The surface covered by this binder lay near the N-terminus of its target, across two helices and the short loop leading into the first. The target was a type II toxin-antitoxin system RelE/ParE family toxin from Duganella, or possibly one domain of it, and its partner was an 88-residue minibinder. All structures and binding effects described here were predicted by computer, and none was measured at the bench.

Target sequence: MTWHPDALADVARLHQFLSQSSPAAARRGAAAIIKAANKIIRTPHLGTPCAEFREWPAKFGKRAYVLRYFILDNGDVLITRVWHSREQKPI

Starting binder: SYEIFEQLFNIAQSVLEEVKDSKKTKKEKKKLAKLLKKYKGKAAKADGGKKFNFKGISKEFVLELFEIIMELLEADAEEEEEEEEEDD

At each step, a script made one or more swaps in the binder that stood as the running best.

The first step was Ile11Phe, in binder helix 1. The starting design could not be placed reliably on the target, so the isoleucine had no assignable partners. The swap was predicted to improve binding and was kept. Phe11 lay against the target's Val11, Ala12 and His15, where its broad ring probably supplied a hydrophobic anchor.

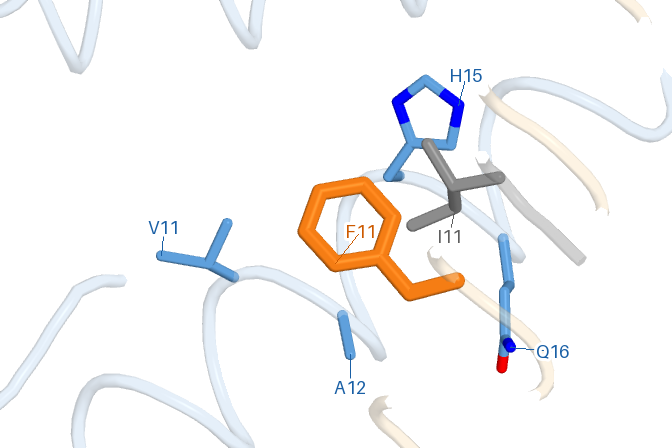
Ile11Phe beside target Val11, Ala12, His15 and Gln16, with the old side chain gray, the new one orange and target residues blue. Throughout, dashed lines are the polar contacts of just the one model drawn; the discussion ignores those that don't recur across predictions.

Met70Gln, in binder helix 3, replaced a side chain resting on the target's Ile34. It was computed to be strongly unfavorable and was dropped. The binder no longer had a well-defined placement, suggesting that this version of the interface depended on the nonpolar methionine.

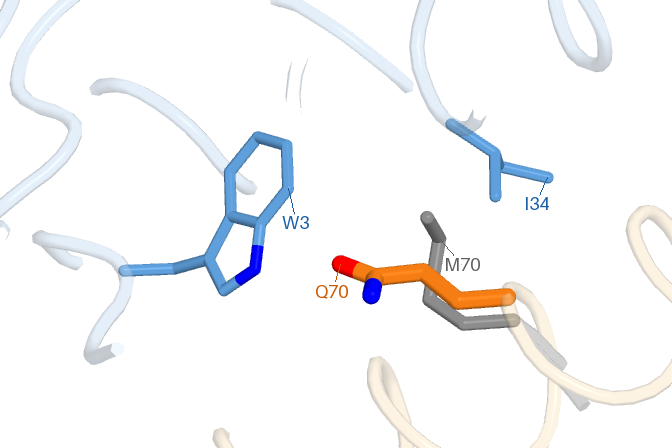
Met70Gln near target Trp3 and Ile34, with the variant laid onto the earlier design's pose.

The third step combined Ile4Tyr, Leu73Trp, Glu80Tyr and Glu81Trp. On the target, Ile4 had touched Leu8 and Ala9, Leu73 had met Ala30, Glu80 had grazed Arg28, and Glu81 had formed a salt bridge with Lys35. The set was expected to hurt badly and was discarded. No reliable binding geometry remained. So much aromatic bulk may have been hard to accommodate, though no single swap could be blamed.

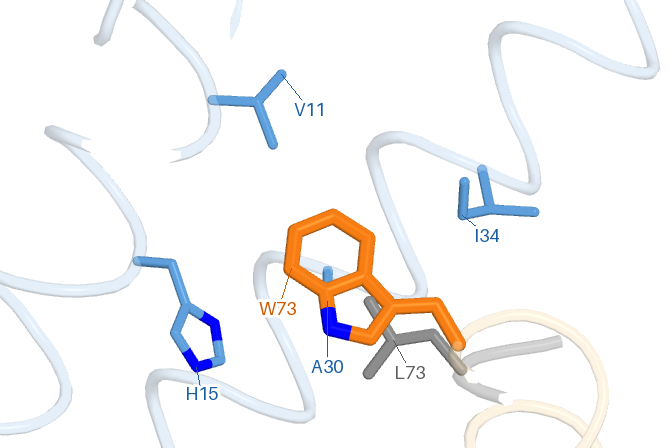
Leu73Trp with target Val11, His15, Ala30 and Ile34.

Next came Phe11Leu, Glu74Asp, Ala77Asp and Glu81Asp. Phe11 had covered the target's Val11, Ala12 and His15, while the other three had respectively touched its Ile34, brushed its Ala31 and paired with its Lys35. Together they were predicted to impair binding and were not kept. The binder shifted, Leu11 retained only the target's His15, and Asp74 took over the salt bridge, leaving Asp77 and Asp81 without steady partners. A smaller anchor was one plausible cause among several.

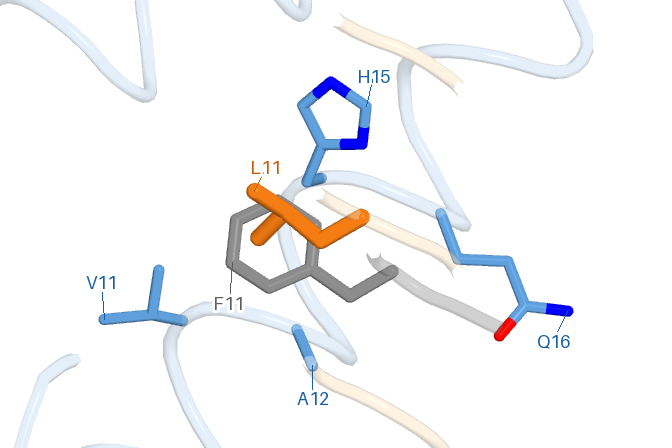
Phe11Leu with target Val11, Ala12, His15 and Gln16.

Leu63Tyr altered a helix 3 residue that had no lasting contact with the target. It was predicted to be neutral, so the running best stood. The tyrosine hydrogen-bonded to the backbone of the target's Trp3 and leaned on that residue and Leu8, additions that did not explain the flat result.

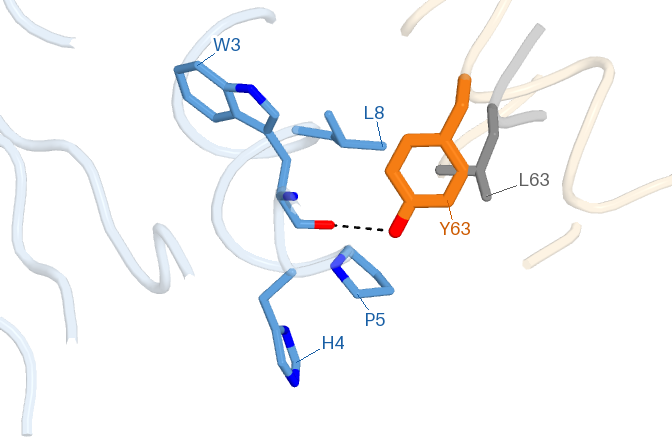
Leu63Tyr with target Trp3, His4, Pro5 and Leu8.

In Glu74Ile, the outgoing helix 3 glutamate had lain against the target's Ile34. Computed binding hardly changed, and the swap was set aside. Isoleucine touched the same residue, apparently doing no more here than the glutamate's methylene groups had.

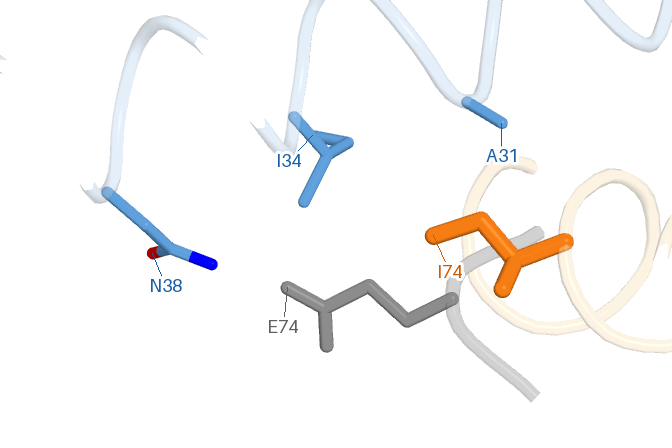
Glu74Ile with target Ala31, Ile34 and Asn38.

Glu81Asp, now alone, shortened the helix 3 side chain that paired with the target's Lys35. It was expected neither to help nor to hurt and was not adopted. The salt bridge disappeared, so it had probably been worth little, as is common for charge pairs exposed to water.

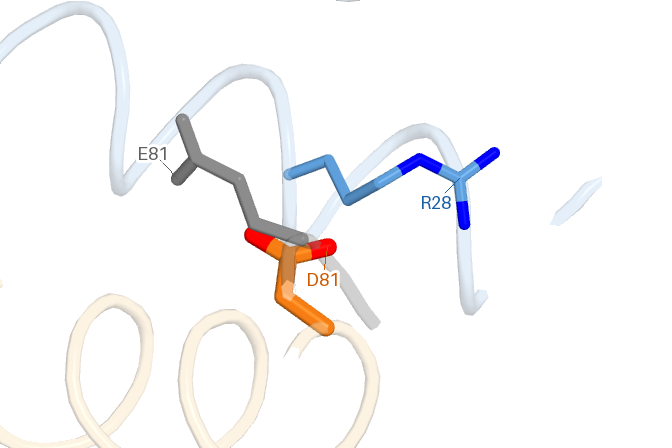
Glu81Asp with target Arg28, the old binder laid onto the new pose.

Ala77Val enlarged a helix 3 residue that only just reached the target's Ala31. The prediction was neutral, leaving the running best unchanged. Valine contacted the target's Arg27, Arg28 and Ala31, but binder Glu18 stopped packing against Arg27 and binder Glu74 left the target's Ile34. Gains and losses may have cancelled.

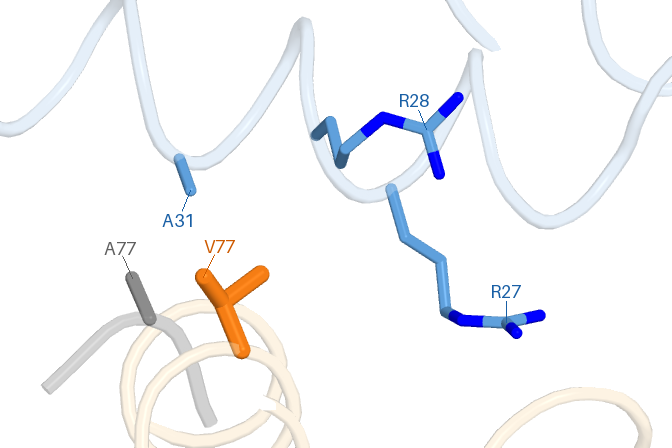
Ala77Val with target Arg27, Arg28 and Ala31.

The ninth step brought together Val15Met, Leu63Tyr and Glu85Ala. Val15, in helix 1, had skimmed the target's His15, and the other two had no steady partners. The combination was predicted to be beneficial, and all three were carried forward. Met15 reached the target's His15 and Arg27, Tyr63 repeated its earlier contacts, and binder Met70 picked up the target's Trp3. Ala85 stayed free, while binder Glu18 lost a hydrogen bond to His15. Since tyrosine alone had been neutral, the longer side chain at 15 may have mattered, perhaps in concert with it.

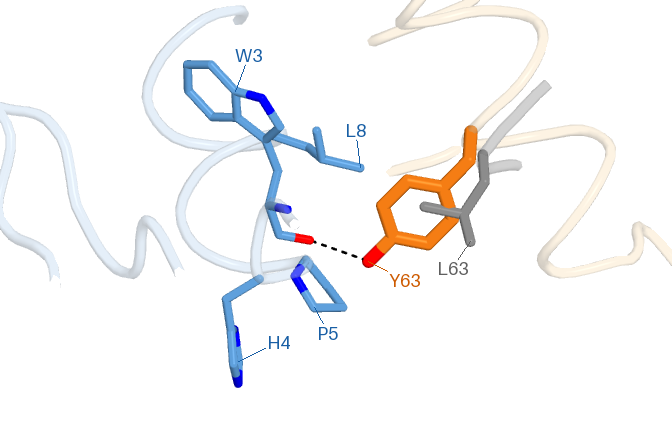
Leu63Tyr with target Trp3, His4, Pro5 and Leu8.

Glu80Asn removed a helix 3 charge that had lightly touched the target's Arg28. It was computed to make little difference and was left behind. Asparagine found no stable partner, consistent with a position on the fringe of the interface.

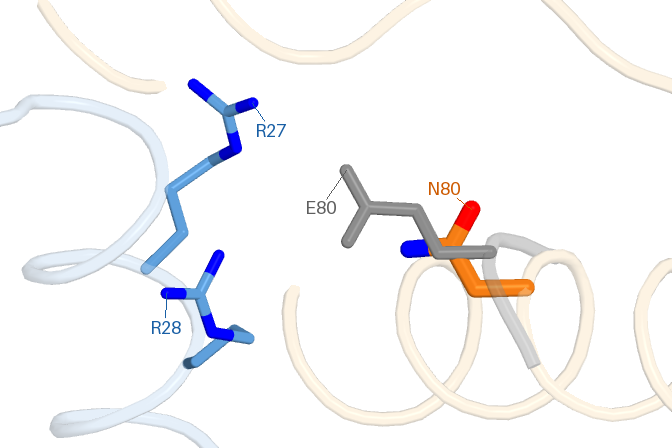
Glu80Asn with target Arg27 and Arg28.

Val19Ala trimmed a residue in the loop after helix 1 that had glanced off the target's Arg27. This was expected to hurt, so valine stayed. Alanine lost the contact, although so faint a touch hardly accounted for the result.

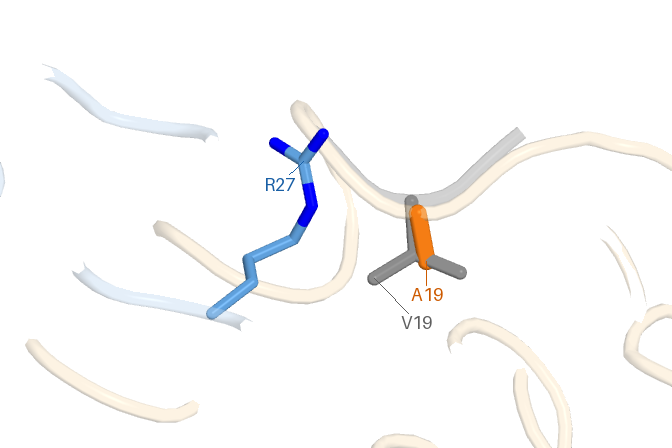
Val19Ala with target Arg27.

Phe11Val and Glu80Tyr followed as a pair, replacing the ring on the target's Val11, Ala12 and His15 and the glutamate near its Arg28. They were predicted to be severely deleterious and were rejected. The new valine touched the target's Ala12, His15 and Gln16 but missed its Val11, and Tyr80 settled on nothing. Binder Met15 and Tyr63 also lost packing. Given the tolerance for asparagine at 80, removing the ring seemed the likelier cause, though it was not tested alone.

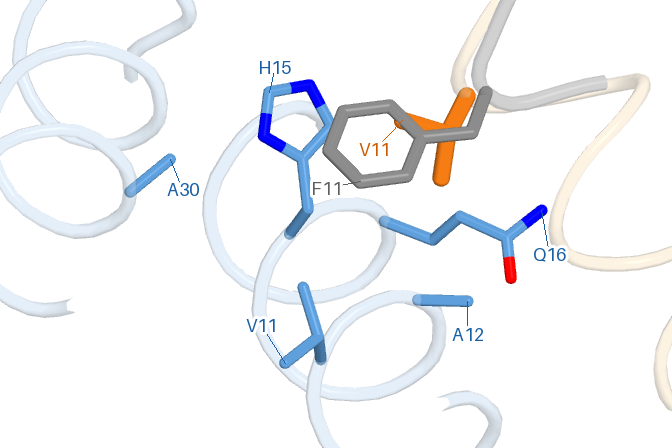
Phe11Val with target Val11, Ala12, His15, Gln16 and Ala30.

Val19Leu lengthened the loop residue at the edge of the target's Arg27. The swap was computed to be unfavorable, and the running best held. Leucine packed against Arg27, but binder Met15 and Leu73 lost that arginine, and Met15 also left the target's His15. With both smaller and larger replacements faring worse, valine may have supported the local arrangement without crowding it.

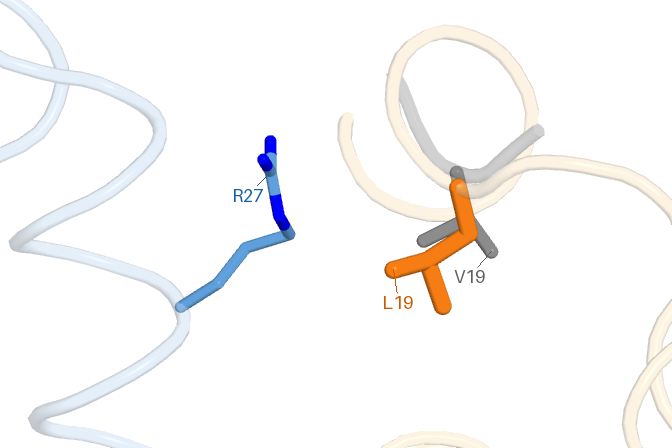
Val19Leu with target Arg27.

The next step paired Glu3Arg with Met70Gln. Glu3, in helix 1, had no persistent contact, while Met70 by now touched the target's Trp3 and Ile34. The pair was predicted to improve binding and entered the running best. Arg3 stayed off the target, Gln70 retained Ile34, and binder Ile4 gained the target's Leu8. These contacts did not explain the contrast with the second step. Perhaps Met15 and Tyr63 now held the binder well enough to accept glutamine, or the charge reversal at position 3 acted indirectly.

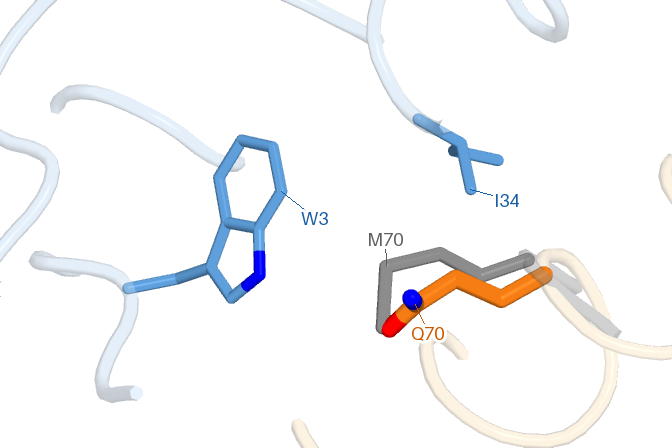
Met70Gln with target Trp3 and Ile34.

Glu18Thr changed the end of helix 1. The glutamate had hydrogen-bonded to the target's Ser19, rested on its Pro23, and engaged its Arg27 through packing, a backbone hydrogen bond and a salt bridge. Predicted to be deleterious, the swap was not retained. Threonine merely brushed Pro23 and Arg27, and binder Leu73 lost the target's Arg27 and Ile34. New packing by binder Phe11 and Val19 apparently could not compensate in this setting.

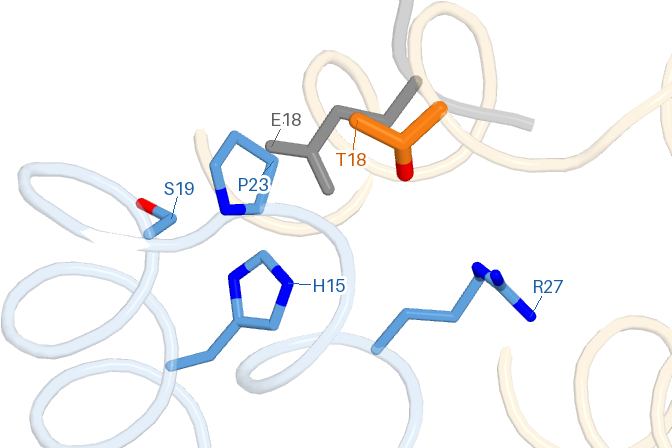
Glu18Thr with target His15, Ser19, Pro23 and Arg27.

Phe66Val replaced a helix 3 ring lying on the target's Trp3 and Leu8. It was predicted to impair binding greatly, and phenylalanine remained. Valine touched the target's Pro5 and Leu8, the binder moved, and its Ile4 and Met15 lost contacts. The ring's bulk had probably helped seat both binder helices.

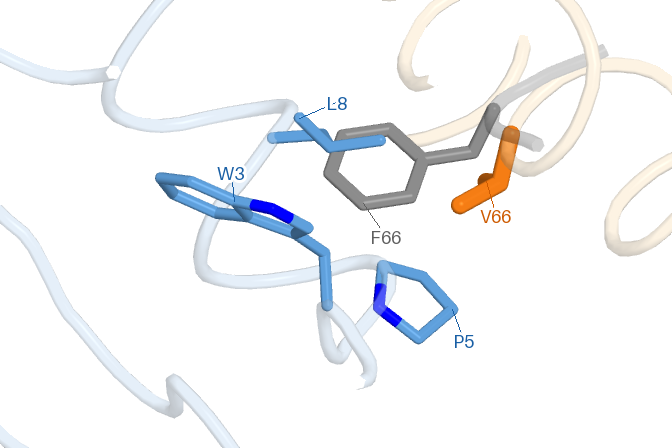
Phe66Val with target Trp3, Pro5 and Leu8, the old binder laid onto the new pose.

Glu74Ile then came up again, with the glutamate now touching the target's Ile34 and hydrogen-bonding to its Asn38. This time it was computed to be favorable and was kept. Isoleucine lay across the target's Ile34 and Lys35, although binder Leu73 lost Ile34 and binder Glu18 lost its bond to the target's Ser19. The intervening swaps may have positioned it to use the lysine's hydrocarbon stem, which it had not reached before.

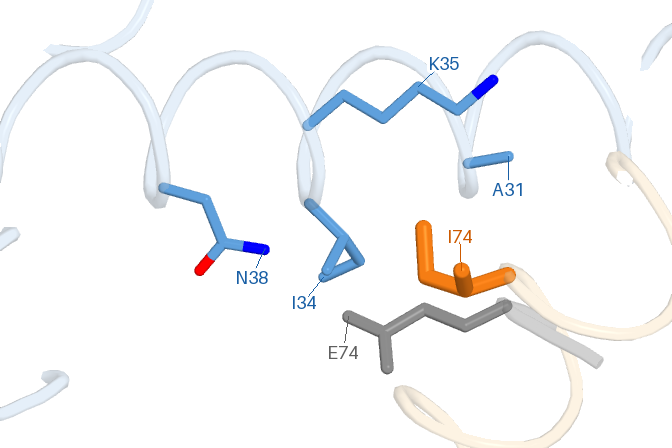
Glu74Ile with target Ala31, Ile34, Lys35 and Asn38.

Ile74Met put a more flexible chain in place of that isoleucine on the target's Ile34 and Lys35. It was predicted to be neutral, so isoleucine stayed. Methionine kept both partners and added the target's Ala31, suggesting that either nonpolar residue covered the patch adequately.

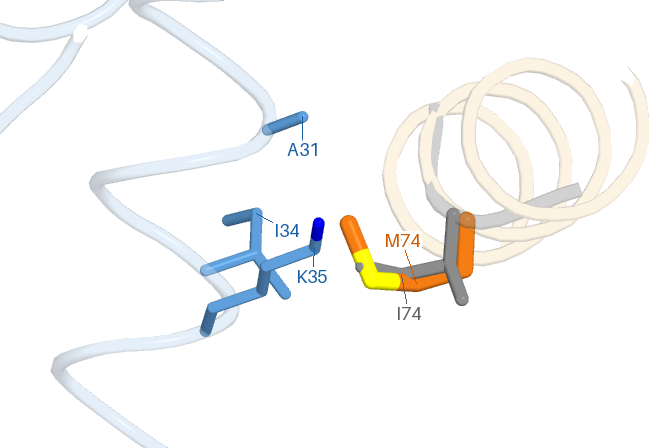
Ile74Met with target Ala31, Ile34 and Lys35.

Another step combined Met15Leu, Glu18Thr, Val62Met and Asp88Gln. Met15 and Glu18 had both lain against the target's Arg27, the latter with a salt bridge. Val62, in helix 3, had grazed the target's Leu8, and the terminal Asp88 had no regular partner. The set was expected to help and was accepted. Leu15 kept Arg27, while Thr18 packed against the target's Pro23 and hydrogen-bonded to Arg27, including through backbone. Met62 settled on the target's Leu8, binder Ile4 moved from there to Pro5, and Gln88 remained free. Threonine may have fitted better beside leucine than beside methionine, or Met62 may have offset its cost, but no swap could be credited individually.

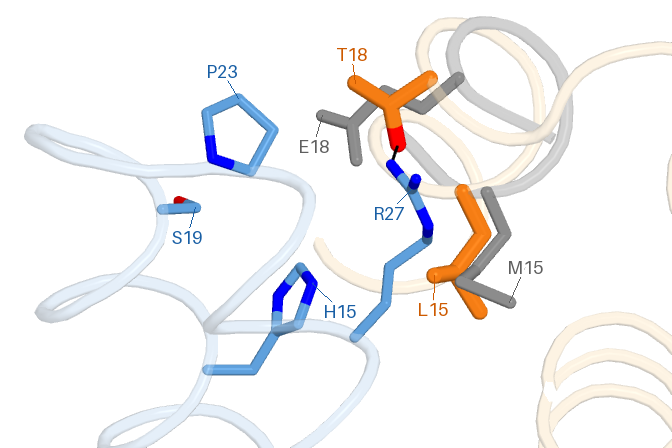
Glu18Thr and Met15Leu with target His15, Ser19, Pro23 and Arg27.

That design was the overall best, with a confidently modelled interface and far better predicted binding than the start. It carried Glu3Arg, Ile11Phe, Val15Leu, Glu18Thr, Val62Met, Leu63Tyr, Met70Gln, Glu74Ile, Glu85Ala and Asp88Gln.

Final binder: SYRIFEQLFNFAQSLLETVKDSKKTKKEKKKLAKLLKKYKGKAAKADGGKKFNFKGISKEFMYELFEIIQELLIADAEEEEEEEAEDQ

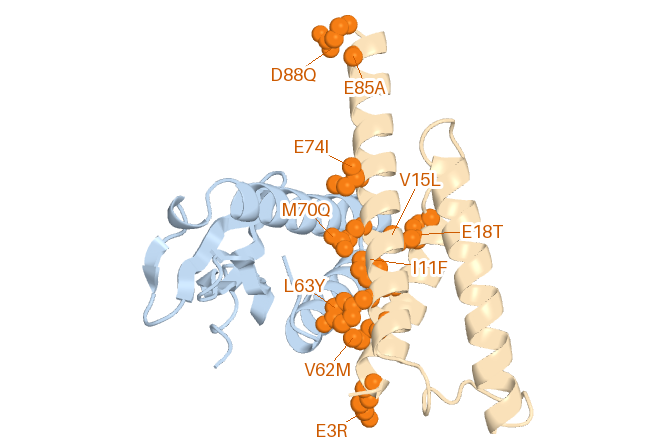
The final complex, with the target pale blue, the binder pale orange and side chains that differ from the start as orange spheres.

Against this target, the predictions favored a largely nonpolar face formed by binder helices 1 and 3, with phenylalanine at 11 over the target's Val11, Ala12 and His15, and another at 66 over its Trp3 and Leu8. Binder Met62 and Tyr63 extended the latter patch, the tyrosine adding a hydrogen bond to the target's backbone, though neither showed a benefit alone. Around the target's Arg27, the favored design placed leucines at 15 and 73, a hydrogen-bonding threonine at 18 and a salt-bridging aspartate at 76, with valine preferred nearby at 19. The target's Ile34 and Lys35 were ultimately best served by isoleucine or methionine at binder position 74, whereas the glutamates at 80 and 81 seemed to matter little.

The predictions argued against shrinking either phenylalanine, resizing binder Val19 or adding several bulky aromatics at once. They favored glutamine at 70 and threonine at 18 only in the company of other swaps, since each was computed to be unfavorable when introduced alone.